# Fitting a minibinder to a Peroxin/Ferlin domain-containing protein

A phenylalanine sits in a short loop between strands lined with leucine and isoleucine, offering its aromatic ring to a partner. It belongs to our target, a Peroxin/Ferlin domain-containing protein from the yeast family Debaryomycetaceae. Facing it is a helical minibinder of 67 residues. Every structure and outcome here is computed, with nothing measured in a lab.

Target sequence: MAGKESCETERKKKIPSIFLRCKKSGVVMSSTEDELVRQLAQHTDLSSLASFNSSIHPYQFDFIIEHERGIKLFGIPLFSHKSLWPIIDPSHYQSINGKKLSIPISLENYPLPDFDWQWQWDRWYVFMFNDVDPHGWMYSNVFFQCAKWKGKYYFGNTVRKRVWIRLRKKCSP

Starting binder: SEELLKKVFKLFYDFLKKGYTYDEAYDFLKENFPDVIKELEESPGDLEDNIYFYAEYLYIYYYIYFN

In silico complex, binder last:
Amino acid sequence: MAGKESCETERKKKIPSIFLRCKKSGVVMSSTEDELVRQLAQHTDLSSLASFNSSIHPYQFDFIIEHERGIKLFGIPLFSHKSLWPIIDPSHYQSINGKKLSIPISLENYPLPDFDWQWQWDRWYVFMFNDVDPHGWMYSNVFFQCAKWKGKYYFGNTVRKRVWIRLRKKCSP
Amino acid sequence: SEELLKKVFKLFYDFLKKGYTYDEAYDFLKENFPDVIKELEESPGDLEDNIYFYAEYLYIYYYIYFN
Repeated sequence: MAGKESCETERKKKIPSIFLRCKKSGVVMSSTEDELVRQLAQHTDLSSLASFNSSIHPYQFDFIIEHERGIKLFGIPLFSHKSLWPIIDPSHYQSINGKKLSIPISLENYPLPDFDWQWQWDRWYVFMFNDVDPHGWMYSNVFFQCAKWKGKYYFGNTVRKRVWIRLRKKCSP
Repeated sequence: SEELLKKVFKLFYDFLKKGYTYDEAYDFLKENFPDVIKELEESPGDLEDNIYFYAEYLYIYYYIYFN
């Protein structure tokens, strides 16, 4: 007796290169989620994402920026959030609209906006967006608004950031 | 591995402990770690200053974290 799915529209797919994905197991997404991710990938800057988010109701992408300070020595990234300067540097995690996350020990404790929402993805993924290194990091000399962020590390770069993304859906009309 | 990383850092650290001139540090890195020299040459700033900063960062890092 063999139950086999020989034909289906929802194929088992890996998350596109726009995300740093789970390796071997891959992530299975619905065809709707695949389309949302494909559309997301066509945006080249984070400032355009607010209007995109408002256009994909009842879905919404959340973004969180992870910050670290450090350097590389002998190709080894010696960066940590514990090296961030108090008061002057941004928090370890920061929402994309600039709000500081009050006290998330990890991304998994990030709260939903209210009880009408449910996470569609069981975890946060690194958003491989624009010029980033293979782990999603962008490097710079400073965190200031005028900073130039590049995926390629140069000696003297003492700060790095990456963006995390997760999909939620509003379940109450 | 962590053991391999410690060995690499210690090699440069022991060199630095003895005292060095710029030329000695350049020659050491060029001979033993040419990829570091390539990185510094591709980076902004003066190569001589960057070698000095690289050495100081490694000395401090090794002393604090591997000692």

That phenylalanine is F74, and it forms a greasy patch with the target's I71, L73, I76 and L78. Another target loop presents K152, Y153, Y154 and F155. Below, residues numbered 71 or higher belong to the target, and all others to the binder. Each variant is built on, and compared with, the best design so far, called the parent.

## V8N/L58V

Would I regret ordering V8N/L58V? No, predicted binding improves, and this variant becomes the parent.

In helix 1, the polar N8 rests against the target's F74, as valine does. In helix 4, the smaller V58 still reaches L73 and F74, while the binder's F9 loses touch with I76 and L78. These contacts don't explain the gain, and neither mutation can be credited alone.

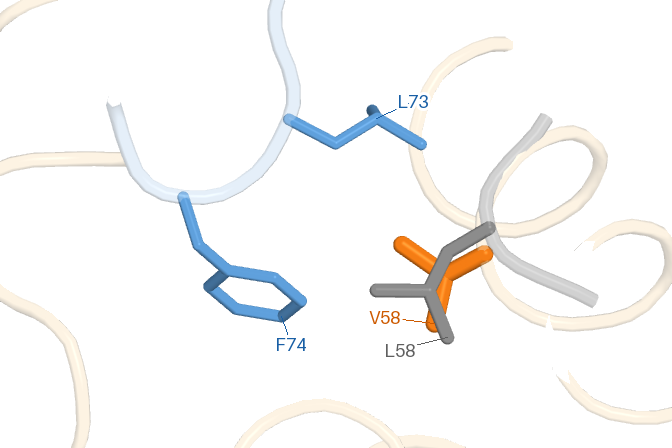
L58V beside target L73 and F74, with the old side chain gray, the new one orange and target residues blue. These views use one predicted model apiece and draw its polar contacts as dashes; some don't hold up in repeat predictions, and the text doesn't count them.

## E42L

What verdict does E42L earn? Neutral: predicted binding is about flat, and the parent stays.

E42, in helix 3, forms a salt bridge with the target's K152. Leucine has no charge to offer and only grazes Y154, and the binder's E39 comes away from Y153. The salt bridge seems dispensable, as ion pairs exposed to water often are.

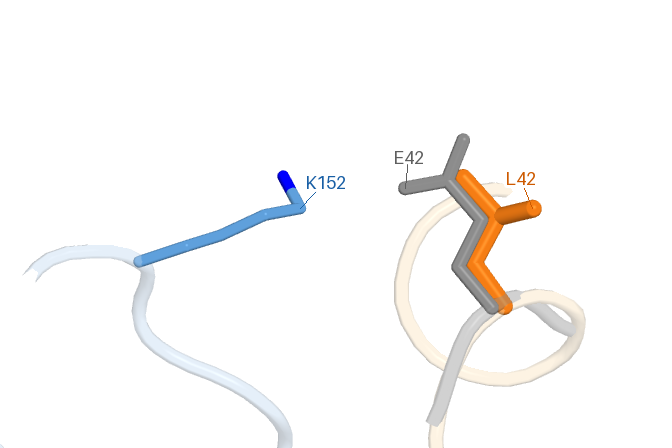
E42L next to target K152.

## P44Y/F53Y

How does P44Y/F53Y affect recognition of the target? Predicted recognition suffers badly.

In the parent, P44 sits in a loop against the target's Y154, and F53 in helix 4 meets F155. The variant swaps a compact, rigid proline for a large aromatic and adds a hydroxyl at 53. Either could upset the fit, but it has no reliable placement on the target to show how.

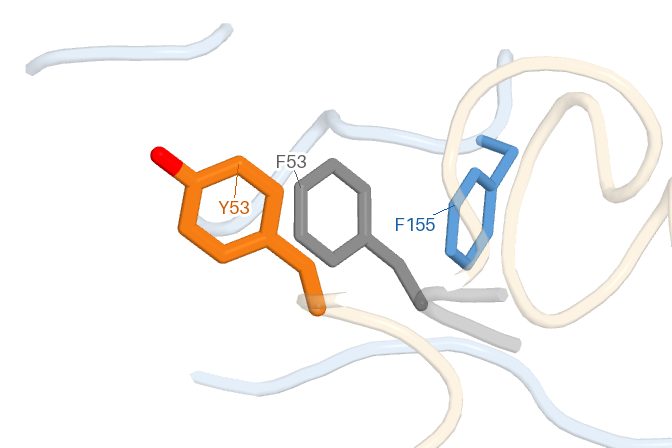
F53Y near target F155, with the variant laid onto the parent's pose.

## E42R

Is E42R an order I'd regret? Probably, since predicted binding gets worse.

Arginine lies against the target's K152 and hydrogen bonds to the backbone of Y153, while the binder's S43 loses its contact with Y154. A salt bridge has become a pair of neighbouring positive charges. Since uncharged leucine is tolerated here, repulsion is a likelier cause than the missing bridge.

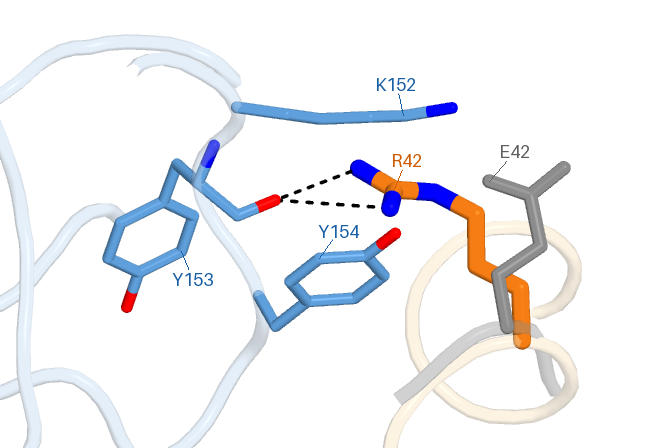
E42R with target K152, Y153 and Y154.

## F53V/Y54L

What is the verdict on F53V/Y54L? Strongly unfavourable: computed binding falls a long way.

Both parent rings in helix 4 touch the target's F155, and Y54 also meets L73 and hydrogen bonds to the backbone of F74. Valine and leucine offer less surface and no hydroxyl. That is a plausible cause, though the new complex is too uncertain to inspect.

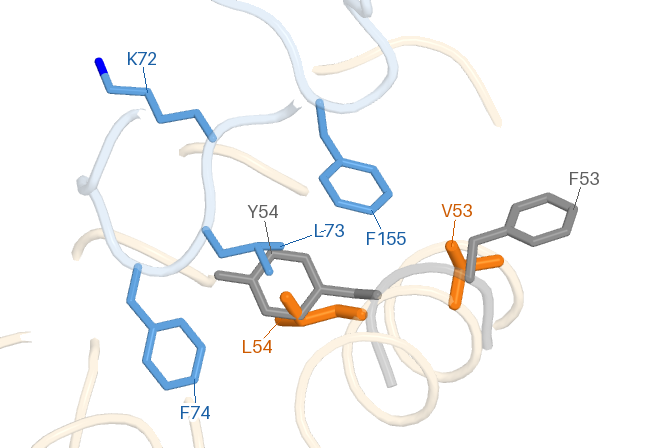
Y54L and F53V with target K72, L73, F74 and F155.

## F9L

What does F9L do to recognition? Predicted recognition improves, and F9L joins V8N/L58V in the parent.

F9 in helix 1 touches the target's L73 and F74, whereas leucine touches only F74, and the binder's V58 loses both contacts. In exchange, L4 now reaches I76, and L5 adds F74 and L78. The smaller side chain may let the start of helix 1 settle against the hydrophobic patch.

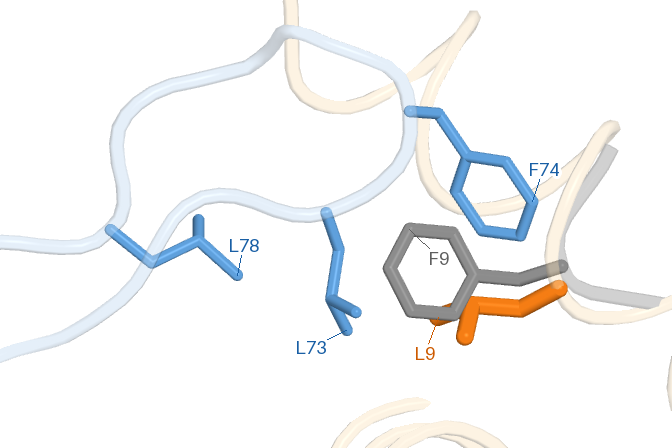
F9L with target L73, F74 and L78.

## L4I/N8W

Would I be sorry to order L4I/N8W? Not really: predicted binding is essentially unchanged, so the parent stands.

Isoleucine at 4 loses leucine's steady contact with the target's I76. Tryptophan at 8 keeps F74 and extends to I76 itself. The changes may offset each other, or each may matter little.

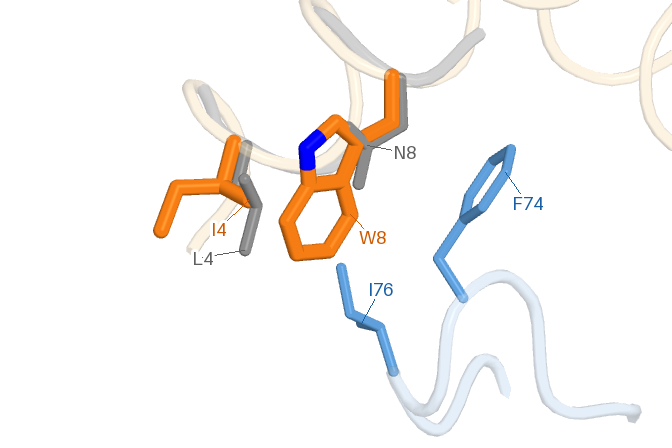
N8W and L4I beside target F74 and I76.

## N8R/S43G

How should we judge N8R/S43G? Very unfavourably, as modelled binding drops sharply.

R8 stays on the target's F74 and adds a hydrogen bond to its backbone. The parent's S43 nestles against Y154 and F155 and hydrogen bonds to the F155 backbone, but glycine merely brushes F155. The binder's P44 and Y57 lose their hold on that loop too. A looser grip there may outweigh the gains around F74, although neither mutation is tested alone.

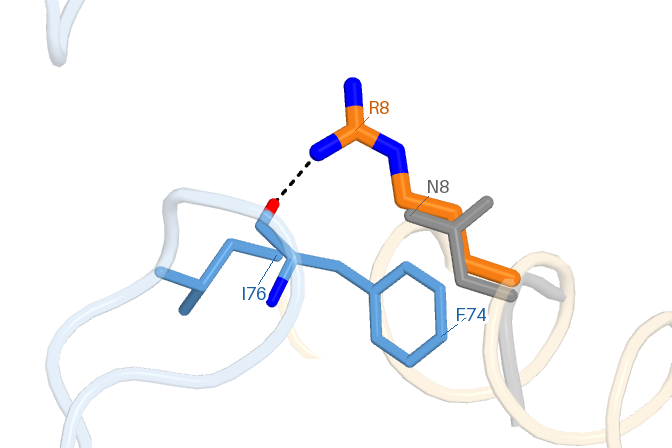
N8R near target F74 and I76, with the parent laid onto the new pose.

## S1V/L9F

Can the binder recognise its target any differently with S1V/L9F? Yes, predicted recognition suffers.

Valine gives up the terminal serine's faint touch on the target's I76. With phenylalanine back at 9, that position regains L73 and V58 returns to the interface, but L4 leaves I76 and L5 leaves L78. This largely reverses the effects of F9L, which points to position 9 as the cause.

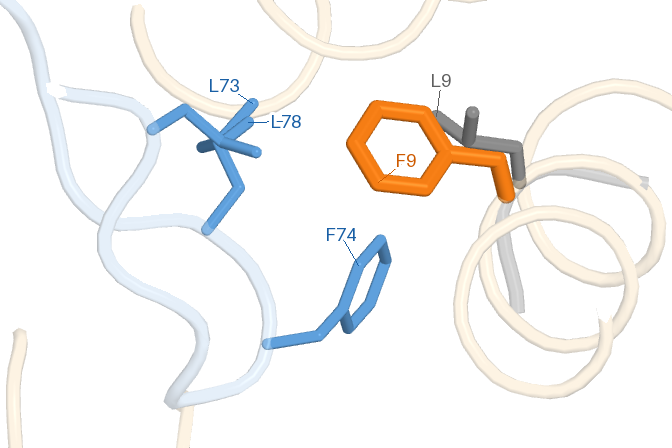
L9F with target L73, F74 and L78.

## L9Y

Is L9Y something I'd regret ordering? Very likely, because predicted binding gets far worse.

Tyrosine reaches the target's L73 as well as F74, and again L4 parts from I76 and L5 from L78. The binder's Y61 also loses I71. A ring at 9 seems to prop helix 1 away from the patch, and a hydroxyl in these greasy surroundings may add to the cost.

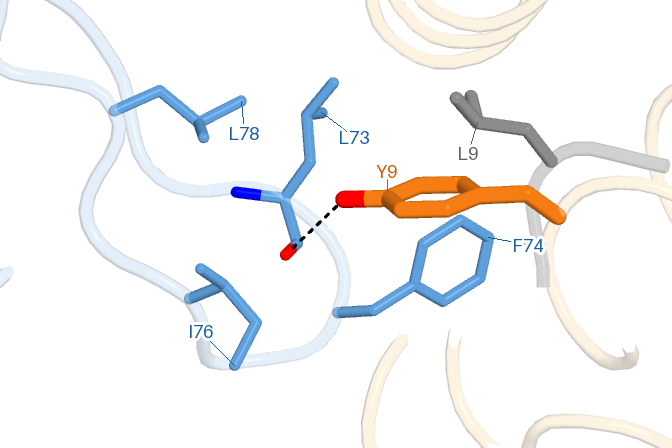
L9Y among target L73, F74, I76 and L78.

## L40Y/Y61W

What verdict goes to L40Y/Y61W? Unfavourable, with a large fall in expected binding.

In the parent, L40 in helix 3 meets the target's F155, and Y61 in helix 4 lies across I71, L73 and L78. Both replacements are bulkier, so crowding is possible, but no dependable bound arrangement emerges to confirm it.

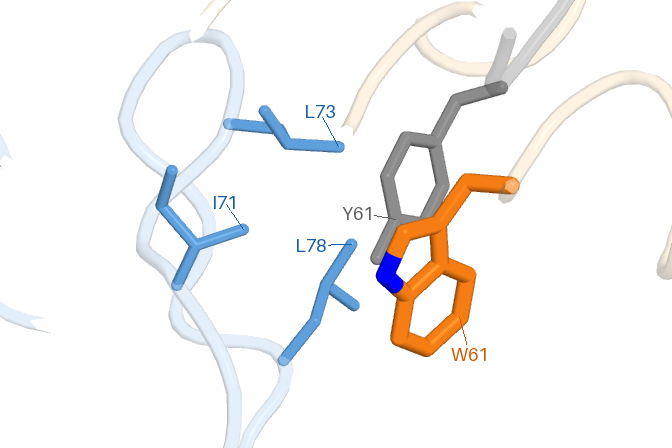
Y61W with target I71, L73 and L78.

## Y54M

What is the effect of Y54M on recognition? It is predicted to suffer greatly.

Y54 spans both parts of the site, touching the target's L73 and F155 while hydrogen bonding to the backbone of F74. Flexible methionine has neither ring nor hydroxyl, and the variant cannot be placed with confidence. This single mutation shows that Y54 matters to the prediction, without separating its packing from its hydrogen bond.

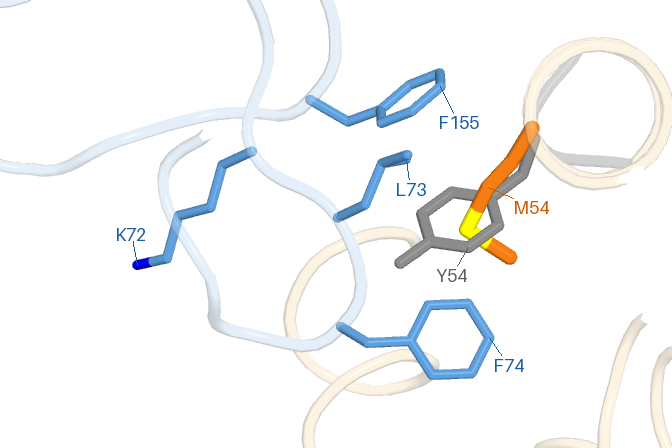
Y54M with target K72, L73, F74 and F155.

## F53W/Y61R

Would ordering F53W/Y61R bring regret? Probably: computed binding weakens.

W53 keeps the contact with the target's F155. R61 still lies along L73 and L78 but misses I71. A charged side chain is plausibly a poorer cover for these hydrophobic strands than tyrosine, though the larger ring at 53 may share the blame.

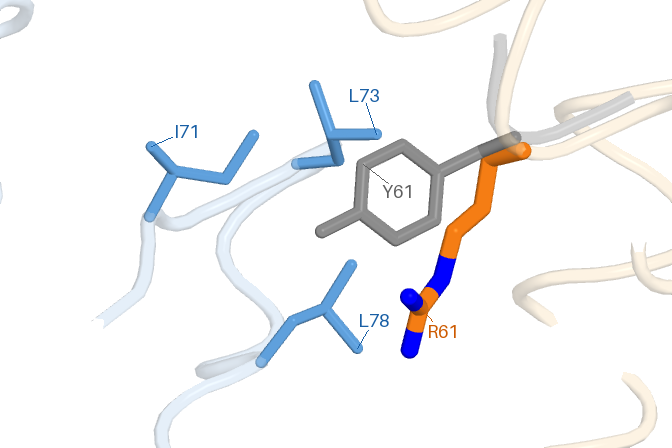
Y61R with target I71, L73 and L78.

## S1A

Where does the verdict land for S1A? On neutral: predicted binding holds about level, and the parent is kept.

Serine and alanine alike only skim the target's I76 from the binder's tip, so the hydroxyl appears to contribute little.

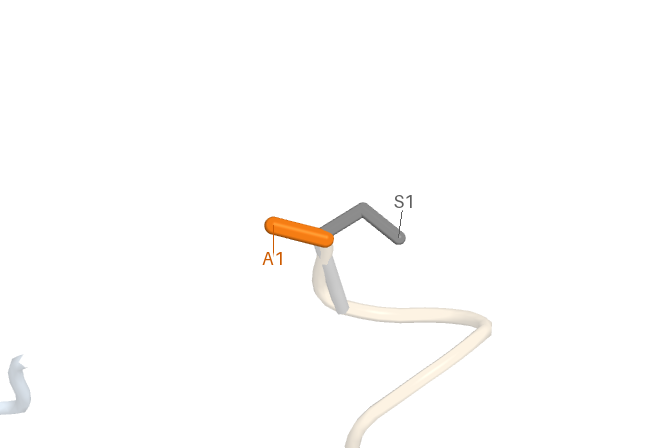
S1A, with no target residue close enough to be drawn.

## E39K/Y61A

How well does the binder recognise the target with E39K/Y61A? Far less well, by prediction.

The parent's E39, in helix 3, rests on the target's Y153, and lysine would bring positive charge toward the loop carrying K152. Alanine at 61 removes the ring covering I71, L73 and L78. Either could hurt, and the variant's position is too uncertain to say more.

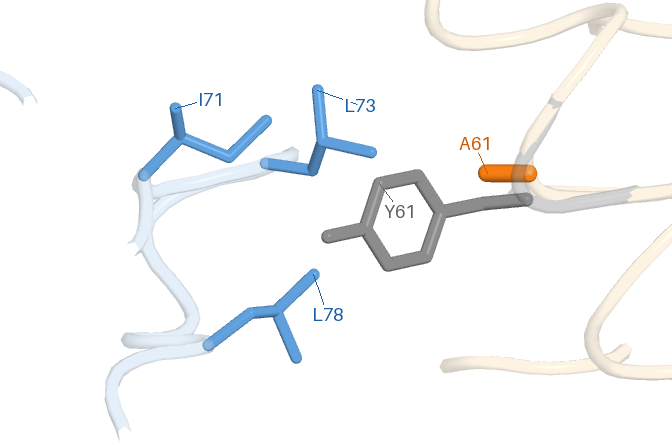
Y61A near target I71, L73 and L78, with the variant laid onto the parent's pose.

## L5M/E42Q

Might I regret ordering L5M/E42Q? Most likely, as predicted binding is much weaker.

M5 keeps leucine's contacts and adds the target's L73, but the binder's L4 loses I76 and Y61 loses I71. Q42 trades the salt bridge for glancing contact with K152 and Y154. Because E42L loses that bridge harmlessly, suspicion leans toward methionine disturbing its neighbours, though no variant isolates it.

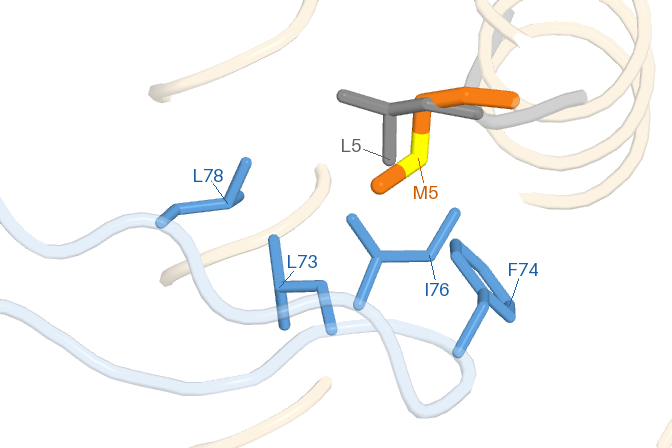
L5M among target L73, F74, I76 and L78.

## Y54S/Y57L

What verdict would you give Y54S/Y57L? Decidedly unfavourable: modelled binding goes down steeply.

S54 still touches the target's F155 but loses L73 and the hydrogen bond to the F74 backbone. A turn further along helix 4, L57 keeps I71 and F155 but also lets go of L73. The shorter side chains apparently cannot span the site as well, which fits the Y54M result.

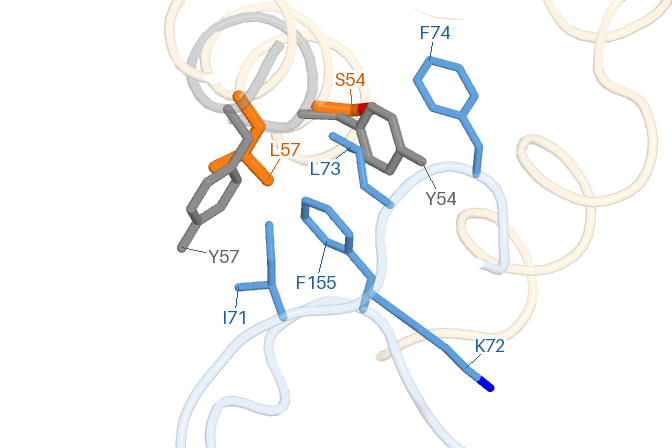
Y57L and Y54S with target I71, K72, L73, F74 and F155.

## L4Y/V36Y

What happens to recognition with L4Y/V36Y? It deteriorates severely in the prediction.

In the parent, L4 rests on the target's I76, and V36 in helix 3 sits against F74. Tyrosine may be too large for either place, particularly the valine's, but there is no trustworthy complex in which to check.

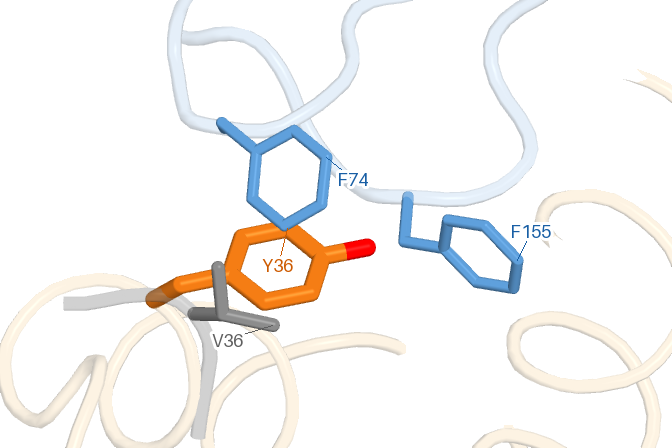
V36Y near target F74 and F155, with the variant laid onto the parent's pose.

## L9Y/F33V

Would I regret an order for L9Y/F33V? Almost certainly, if the much weaker predicted binding holds.

Y9 again touches the target's L73 and F74 while L4 loses I76. V33, in a binder loop, keeps phenylalanine's contact with F74, and Y54 and V58 now pack against that residue too. L9Y is very costly by itself, so the effect of F33V remains unclear.

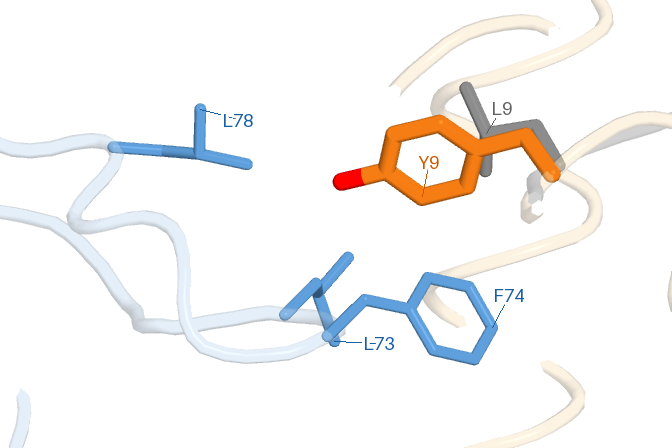
L9Y with target L73, F74 and L78.

## V8N/F9L/L58V

The best design of the series carries V8N/F9L/L58V. Its predicted binding is far better than the starting binder's, and its interface is modelled with confidence.

Final binder: SEELLKKNLKLFYDFLKKGYTYDEAYDFLKENFPDVIKELEESPGDLEDNIYFYAEYVYIYYYIYFN

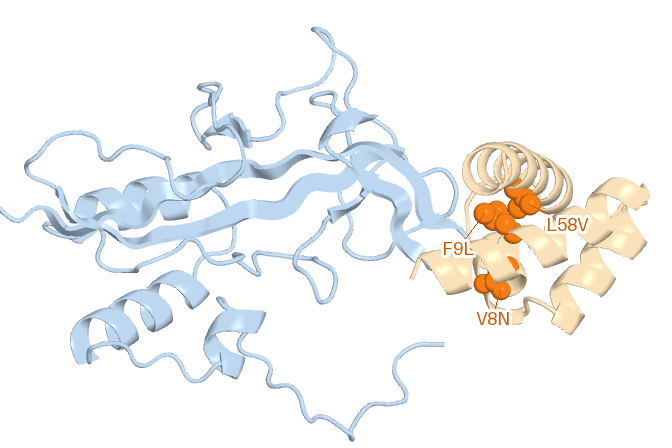
The whole final complex, with the target pale blue, the binder pale orange and the side chains changed by V8N/F9L/L58V as orange spheres.

## What this target wants from a binder

The predictions favour a binder that holds both parts of the site together. Binder residues L5, N8, L9, F12, F33 and V36 surround the target's F74, while L4, L5 and Y61 cover the neighbouring strands. L40, S43, P44, N50 and F53 meet the loop bearing Y154 and F155, and Y54 and Y57 bridge the two regions.

The clearest preferences are tyrosine at 54, with its ring and its hydrogen bond to the target's backbone, and leucine over phenylalanine or tyrosine at 9. Paired mutations suggest, less firmly, keeping leucine at 5, a hydrogen-bonding serine at 43 and the existing aromatics at 53, 57 and 61. Positions 1 and 8 appear to allow some variety, and 42 can do without its salt bridge.

The predictions argue against positive charge at 42 beside the target's K152, against trimming the rings of helix 4 and, more tentatively, against extra bulk at 36 or 40. Around F74, they favour side chains that leave room for the rest of helix 1 to reach I76 and L78.